Reading a Nanobody Interface, One Candidate at a Time

The chemical problem at this site was that it asked for two things at once. Part of the surface was greasy, with aromatic and aliphatic side chains around a pocket, and would have liked to be buried. Around it sat acidic and basic residues, often close neighbours, so a charge placed to please one could offend the next. A binder had to fill the greasy part without leaving the charged part unanswered.

The target was an N-acetyltransferase domain-containing protein from Pseudomonas; enzymes of this family typically move an acetyl group from acetyl-CoA onto an amine. The binder was a nanobody, a single antibody domain that reaches its target mostly through three loops, CDR1, CDR2 and CDR3. Every structure and every binding outcome here was computed, not measured.

Target sequence: MLALHTEQLYFRTMVESDWPLFLRLHSEPQTMQFVFGEIAEEQIRKGFDHRLPAWTPQSEHWLCLVVVDKASEQELGVSGFRILSPGHAEVGTLLLPEFQGKGFGTESRRAIIDYAAAIGLESLESTVTDGNIASCKVLEKCGFVFERRVPHAYQIGDQWFDDLIYQLRLT
Starting binder sequence: QVQLQESGGGLVQAGGSLRLSCVASGRTFDLRRLVWFRQAPGKERKFVAAISRKTTRYAESVKGRFTISRDNAKNTVHLQMNSLKPEDTAVYYCHSEFANGFVDYWGKGTQVTVSS

Predicted complex (target, then binder):
């Protein structure tokens, strides 16, 4: 079990009974407004199943941790990272709408950064859709620096969206 | 919206070669990782190879035999499989991940059968 916690939060590995949380996170319009549009439930389920095997630094799937409020025991969302190459990972976080804008994103990101550093990662990357100001602010508060723009990164309906790539060096 | 389609599977004798393709629509590969997984009957799905902006990666069991590459102009990723062995028999899936939502896209898979 990961010994990962902050002042208000603790983190645990995702298990089968977390399917309703994972499904809700991928079905909420407010949460998904900057993530590929609507996603078929079948595809969401495959992604969920892909993250259930035990994670090690050699895994090819996401480390996917459930973010839990210590005081209320409410599950707020998921956070973690995926190894892209030796020493380098991509981080990600999804929070339920009712827990956004309350500092939980920043607090959870800092914990993930600390864990990544503790296991010897050298750098982190995060991708944010252009226009997602709140996510950019969380990244900047955590020390990430804008690196580059990816034009036409993905499409929702007839509209293309750009991605912004942020980097954080740990070493 | 994002769709992945595999092709190029089939029946081949041990020692032979096949070239798999995965065509993507609705996104670019430049900053996204595309991964080949395979699943033999009754087994768990296993990593085969990955290509990302910075690197390629291979499972130890396929190093030196398989090569992953991409054609960004066509949003296509290829898996060249040489020196095939019966243990390479599986359904091969292409898979793309996006960090911001823990979002996965899986293709339908393409069957590869290697006869001894």
């Amino acid at each position: 079990m990961l010994a990962l916690h902050t002042e208000q939060l603790y983190f645990r590995t995702m298990v089968e009974s977390d399917w309703p949380l994972f499904l809700r996170l991928h079905s909420e319009p407010q949460t998904m407004q900057f993530v590929f549009g609507e996603i078929a439930e079948e595809q969401i389920r495959k992604g969920f199943d892909h993250r259930l095997p035990a994670w090690t630094p050699q895994s090819e799937h996401w480390l996917c941790l459930v973010v839990v409020d210590k005081a209320s025991e409410q599950e707020l969302g998921v956070s973690g990272f995926r190894i892209l190459s030796p020493g380098h990972a991509e981080v990600g976080t999804l929070l339920l709408p009712e827990f956004q804008g309350k500092g939980f994103g920043t607090e959870s990101r800092r914990a993930i950064i600390d864990y990544a550093a503790a296991i010897g990662l050298e750098s982190l990357e995060s991708t944010v859709t252009d226009g997602n100001i709140a996510s950019c602010k969380v990244l900047e508060k955590c020390g990430f620096v804008f690196e580059r723009r990816v034009p036409h990164a993905y499409q929702i309906g007839d509209q293309w969206f750009d991605d912004l790539i942020y980097q954080l060096r740990l070493t | 919206q994002v769709q992945l389609q595999e092709s190029g599977g089939g029946l081949v004798q041990a020692g032979g070669s096949l070239r798999l393709s995965c065509v993507a629509s609705g996104r670019t590969f430049d900053l996204r990782r595309l991964v080949w997984f395979r699943q033999a009957p009754g087994k768990e799905r296993k990593f085969v190879a990955a290509i990302s902006r910075k690197t390629t990666r291979y499972a130890e069991s396929v190093k030196g035999r398989f090569t992953i590459s991409r054609d960004n102009a066509k949003n296509t990723v290829h898996l060249q499989m040489n020196s095939l062995k019966p243990e390479d028999t599986a359904v091969y899936y292409c898979h793309s991940e996006f960090a911001n939502g823990f979002v996965d896209y899986w293709g339908k898979g393409t069957q590869v059968t290697v006869s001894s």

Numbering ran sequentially along each chain, not by an antibody scheme. In the starting model, the binder's F102, in CDR3, sat among the target's W62, C64, V78, G92 and L94. Around it, the binder's R33 and R57 paired with the target's E60, E97 with R82, and D104 with R51. This was the first incumbent.

The first candidate carried three mutations: D30->S in CDR1, and F98->N and F102->M in CDR3. D30 had no steady partner, F98 lay against the target's F36, and F102 filled the greasy pocket while its backbone hydrogen-bonded to H26. The predicted affinity of this variant matched that of the incumbent, which stayed in place. M102 kept the backbone bond and still touched W62, V78, G92 and L94, N98 stayed against F36, and S30 gained a hydrogen bond to the backbone of A153. Methionine is also large and greasy, which probably helped it stand in for phenylalanine.

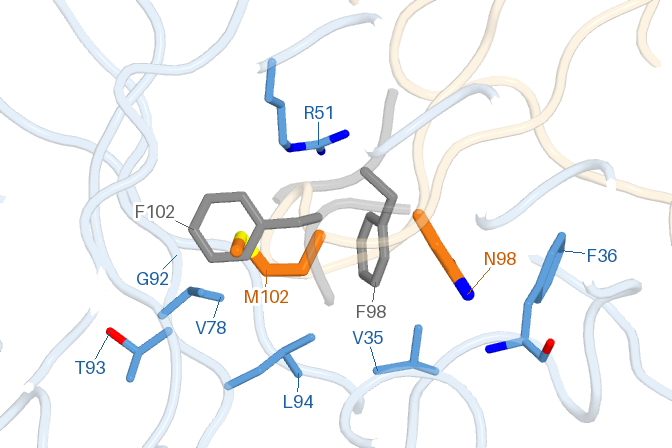
Close-up of F102->M and F98->N, with the old side chains in gray, the new ones in orange and the target's residues, including V35, F36, V78 and L94, in blue. Each close-up shows one of several predicted models, with close polar atoms joined by dashes; the text counts only contacts that most of the models share.

Next came L31->D in CDR1, S52->F in CDR2 and G101->V in CDR3. L31 had rested on the target's R148 and V150, S52 had only grazed L84, and G101 had touched nothing steadily. In the predictions this variant looked like a better binder than the incumbent, and it took over that role. D31 formed a salt bridge with R148, F52 lay against L84, and V101 settled on V35 and L94 with a backbone hydrogen bond to H26. An acid facing an arginine and two greasy side chains on greasy neighbours all made sense, but the three arrived together and none can claim the gain.

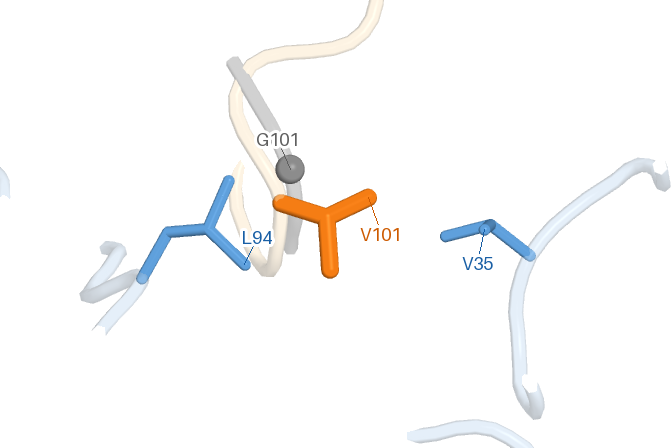
Close-up of G101->V, with the target's V35 and L94.

The following candidate changed two of those new residues, F52->L and V101->L, and added D104->N in CDR3. D104 had been paired with the target's R51 and had rested on G47. This variant was predicted to engage the target less strongly than the incumbent did, so the incumbent stayed. L52 still reached L84, but L101 moved to G92 and L94 and lost the backbone bond to H26, while N104 kept only a hydrogen bond to R51. Asparagine has no charge to offer an arginine, which may be part of the loss.

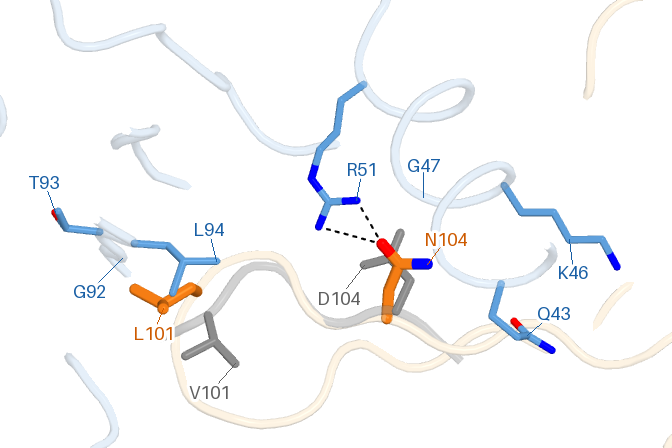
Close-up of V101->L and D104->N, with the target's R51, G47, G92 and L94.

Then R53->K in CDR2 was combined with A99->V and V103->I in CDR3. R53 had a salt bridge with the target's E125 but sat near the like-charged R148; A99 leaned on E90, and V103 on V35 and I39. The complex was expected to form as readily as the incumbent's, and nothing was carried forward. K53 and V99 had no steady contact, whereas I103 kept V35 and I39 and added H26. These were conservative swaps in charge or greasiness, which fits a level result.

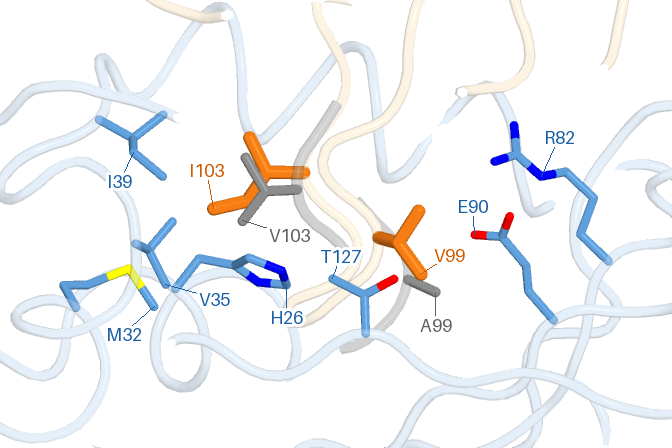
Close-up of V103->I and A99->V, with the target's H26, V35, I39 and E90.

Two small changes in CDR3 followed, A99->G and N100->A. A99 still leaned on the target's E90, and N100 brushed a strip of residues around G92, T93 and T127. With both included, the binder was predicted to track the incumbent closely, and the incumbent remained. G99 and A100 made only light contact with much the same surroundings. Neither original side chain seems to have been carrying much of the interface.

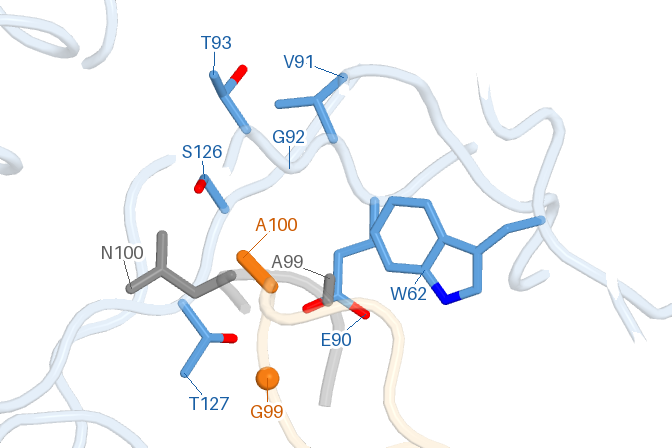
Close-up of N100->A and A99->G, with the target's E90, G92, T93 and T127.

The next pair was R53->Y in CDR2 and D104->N in CDR3. As before, R53 paired with the target's E125 and D104 with R51. Predicted affinity decreased relative to the incumbent, which was kept. Y53 hydrogen-bonded to R148, N104 only skimmed R51 and its neighbours, and F102 lost its backbone bond to H26. Two salt bridges had gone with no new one at either position, a plausible cause, though the pair can't be split.

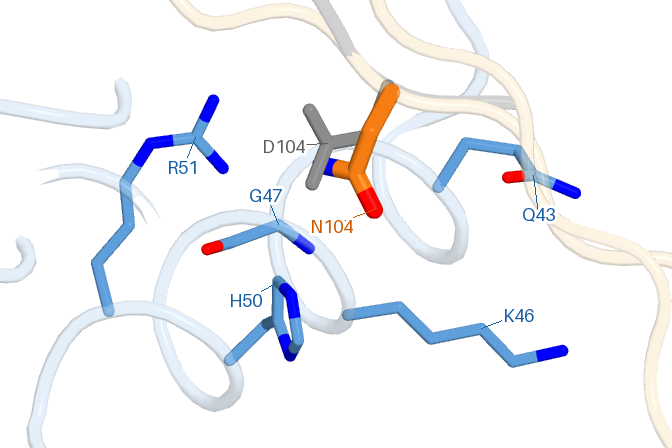
Close-up of D104->N, with the target's Q43, K46, G47, H50 and R51.

After that came N100->Y and F102->I, both in CDR3. N100 made only light contacts, while F102 sat deep among the target's F22, W62, C64, V78 and G92. This variant looked like neither a better nor a worse binder in the predictions, and the incumbent stood. I102 held on to R51, W62 and G92 and kept its backbone bond to H26, while Y100 lay against V35 and T127. The larger tyrosine may have made up for the smaller side chain in the pocket.

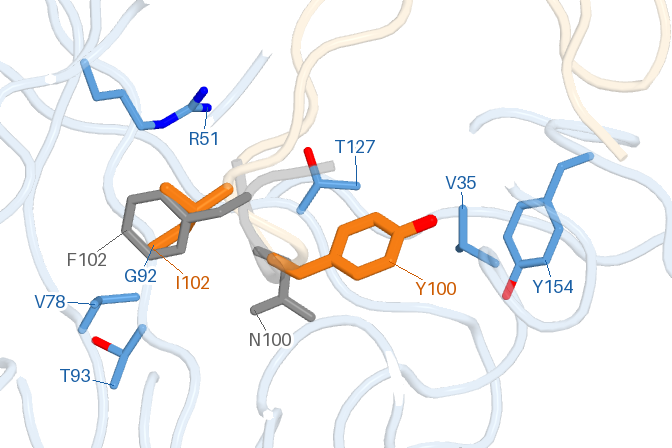
Close-up of F102->I and N100->Y, with the target's V35, R51, V78, G92 and T127.

Another candidate combined R27->Q and R33->Q in CDR1 with T55->S in CDR2. R27 lay on the target's Y154, and T55 on S85. R33 paired with E60 while crowding the like-charged R82. The variant was modelled as engaging the target as strongly as the incumbent did, so there was no change of incumbent. Q33 lost the salt bridge but still lay along R82 and L84; Q27 and S55 made only light contact. Losing the attraction to E60 also removed the repulsion from R82, and the two may have roughly cancelled.

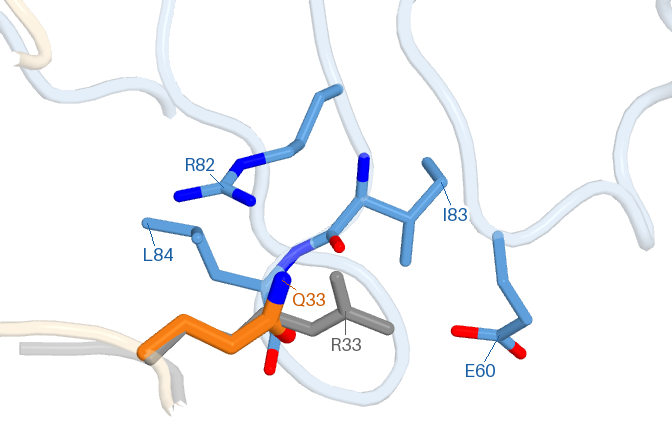
Close-up of R33->Q, with the target's E60, R82, I83 and L84.

R57->Y in CDR2 was then joined by H95->T and F102->L in CDR3. R57 had a salt bridge with the target's E60, H95 just grazed H50, and F102 filled the pocket. The complex was predicted to form less readily than the incumbent's, and the incumbent held. Y57 moved onto S85 and P86, T95 touched nothing steadily, and L102 kept W62, V78 and G92 but lost the backbone bond to H26. The lost charge pair and the smaller pocket residue could each have contributed.

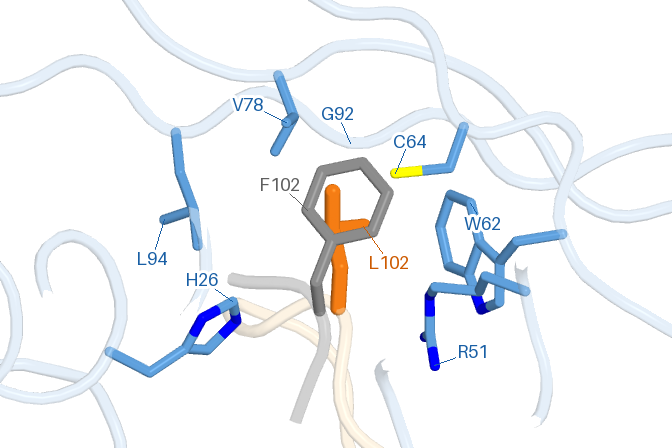
Close-up of F102->L, with the target's H26, W62, C64, V78 and L94.

Next, T55->Y in CDR2 was paired with A99->G in CDR3. T55 rested on the target's S85, and A99 on E90. With these mutations the binder was predicted to outbind the incumbent, and it became the new one. Y55 covered both S85 and P86, while G99 made only light contacts. Since A99->G had earlier sat in a level variant, the broad aromatic ring of Y55 is the likelier source, though it was not tested alone.

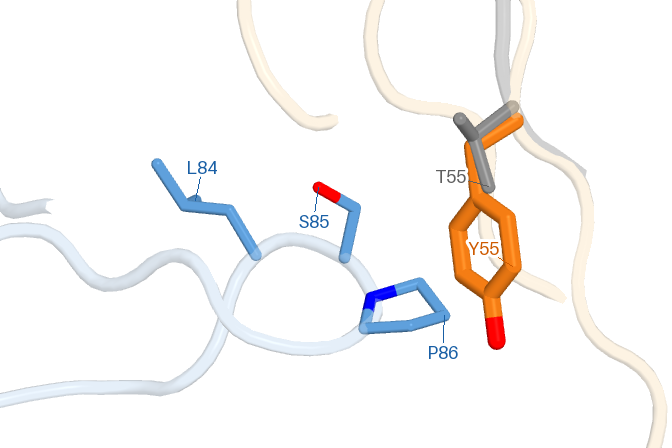
Close-up of T55->Y, with the target's L84, S85 and P86.

From there, D30->T and R33->K in CDR1 were combined with N100->G in CDR3. D30 had by now paired with the target's R148, R33 still bridged to E60 beside R82, and N100 bonded to T93 through its backbone and to the backbone of T127 through its side chain. Predicted affinity increased relative to the incumbent, and all three mutations were carried forward. K33 kept E60 and added side-chain hydrogen bonds to the backbone of I83 and L84; G100 kept only the backbone bond to T93, and T30 had no steady contact. K33 is the one new residue with added contacts, but the contacts alone don't settle which mutation mattered.

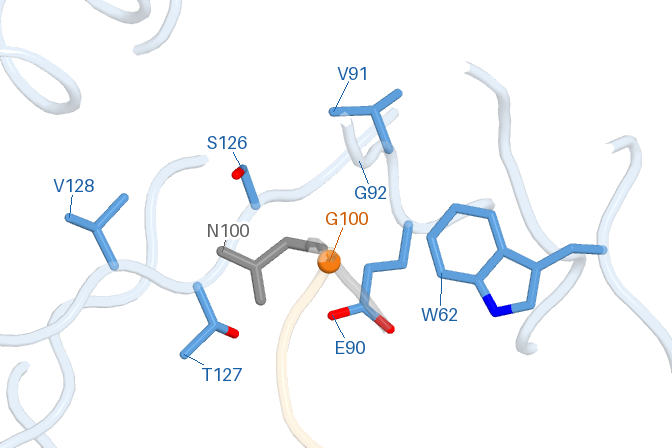
Close-up of N100->G, with the target's E90, G92, T127 and V128.

Two CDR1 mutations came next, R27->K and K33->W. R27 lay on the target's Y154 and paired with D163, and K33 held E60. This variant looked like a far worse binder than the incumbent in the predictions, and the incumbent stayed. K27 kept both of its partners; W33 still covered R82 and L84 but gave up the salt bridge. Lost charge can't be the whole story, because Q33 had given a level result earlier, so tryptophan's bulk may also have been a poor fit.

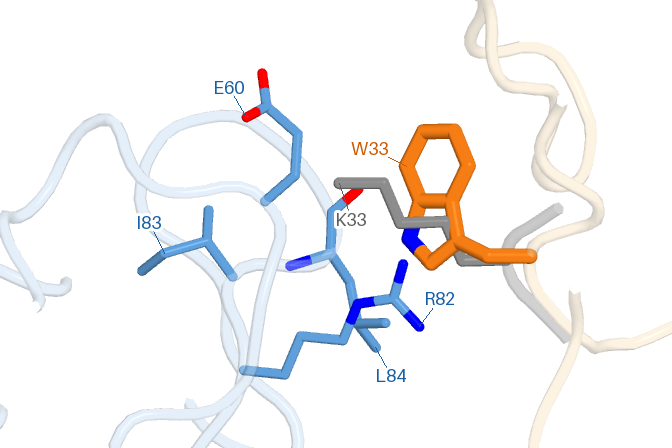
Close-up of K33->W, with the target's E60, R82, I83 and L84.

The next candidate held D31->P in CDR1 with G100->K and V103->G in CDR3. D31 paired with the target's R148, G100 bonded to T93 through its backbone, and V103 rested on I39. It was predicted to engage the target less strongly than the incumbent did, and was set aside. P31 had no steady contact and G103 very little. K100 gained a salt bridge with D163, but R27 lost its own to the same residue, so the new charge may have replaced a contact more than added one.

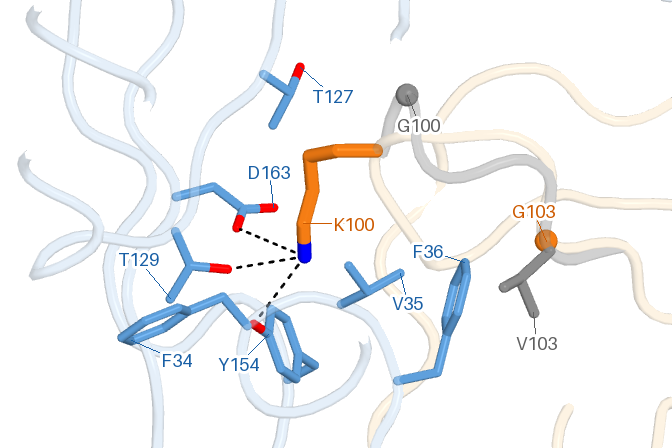
Close-up of G100->K and V103->G, with the target's V35, T127, T129, Y154 and D163.

D31->P then appeared again, with R53->Y in CDR2 and V103->I in CDR3. D31 and R53 held salt bridges to the target's R148 and E125, and V103 touched I39. The complex was expected to form far less readily than the incumbent's, which remained. P31 rested on V150 and I165, Y53 hydrogen-bonded to R148, and I103 gained greasy contacts. Since I103 had been tolerated before, the two lost charge pairs are the likelier cause, taken together.

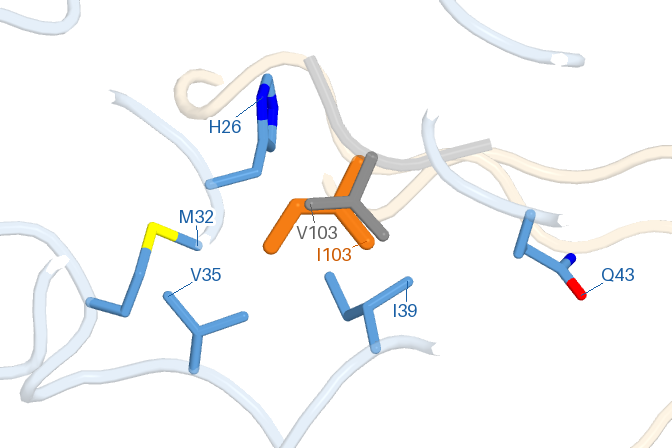
Close-up of V103->I, with the target's H26, M32, V35 and I39.

Another candidate brought G26->K in CDR1 with R53->K and Y55->L in CDR2. G26 lightly touched the target's Y154 and Q155, R53 paired with E125, and Y55 covered S85 and P86. With these included, the binder was predicted to underperform the incumbent, which was kept. K26 formed a backbone bond to Q155, K53 was left near R148 without its acidic partner, and L55 only grazed S85. The smaller, non-aromatic leucine may account for some of the loss.

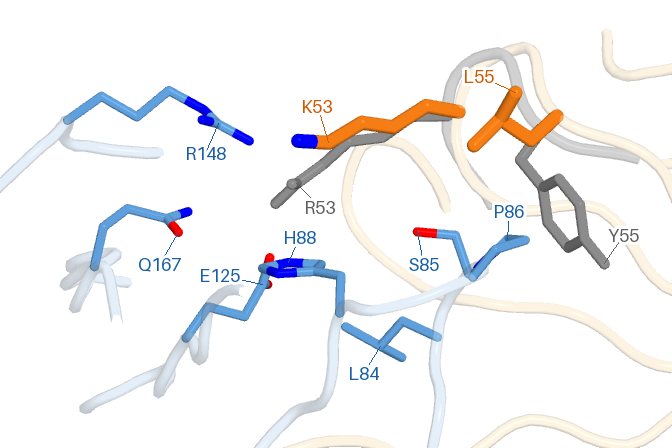
Close-up of R53->K and Y55->L, with the target's S85, P86, E125 and R148.

That left the variant with T30, K33 and G100 as the overall best, predicted to bind far better than the starting design.

Final binder sequence: QVQLQESGGGLVQAGGSLRLSCVASGRTFTDRKLVWFRQAPGKERKFVAAIFRKYTRYAESVKGRFTISRDNAKNTVHLQMNSLKPEDTAVYYCHSEFGGVFVDYWGKGTQVTVSS

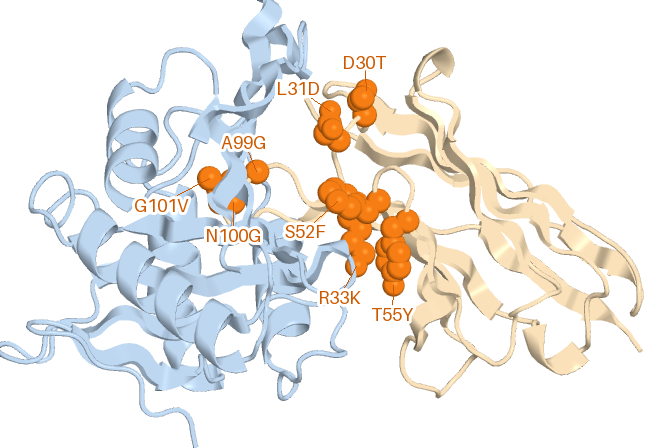
The whole final complex, with the target in pale blue, the binder in pale orange and the side chains that differ from the start as orange spheres.

So what did the predictions favor? At the center, a large greasy residue at 102: phenylalanine was never beaten, methionine and isoleucine held level in company, and leucine appeared only in a weaker group. Beside it, valine at 101 was favored over leucine, though neither was tested alone. At 103, isoleucine was tolerated once, and glycine appeared only in a losing group.

Around that core, the predictions favored matched charges: D31 facing the target's R148, D104 facing R51, and R57 facing E60. Proline at 31 and asparagine at 104 each appeared in two weaker variants, always with other mutations. Arginine at 53 faced E125; lysine there gave one level and one weaker result, and tyrosine two weaker ones. At 33, lysine belonged to the best design and glutamine was tolerated, but tryptophan is best avoided.

In CDR2, aromatic residues at 52 and 55 suited L84 and the S85-P86 patch, and leucine was in weaker company at both. Position 100 accepted small residues and even tyrosine, with glycine in the best design and lysine in a weaker one. In short, this target seems to want a greasy center, an aromatic CDR2 and a rim where each charge meets its opposite.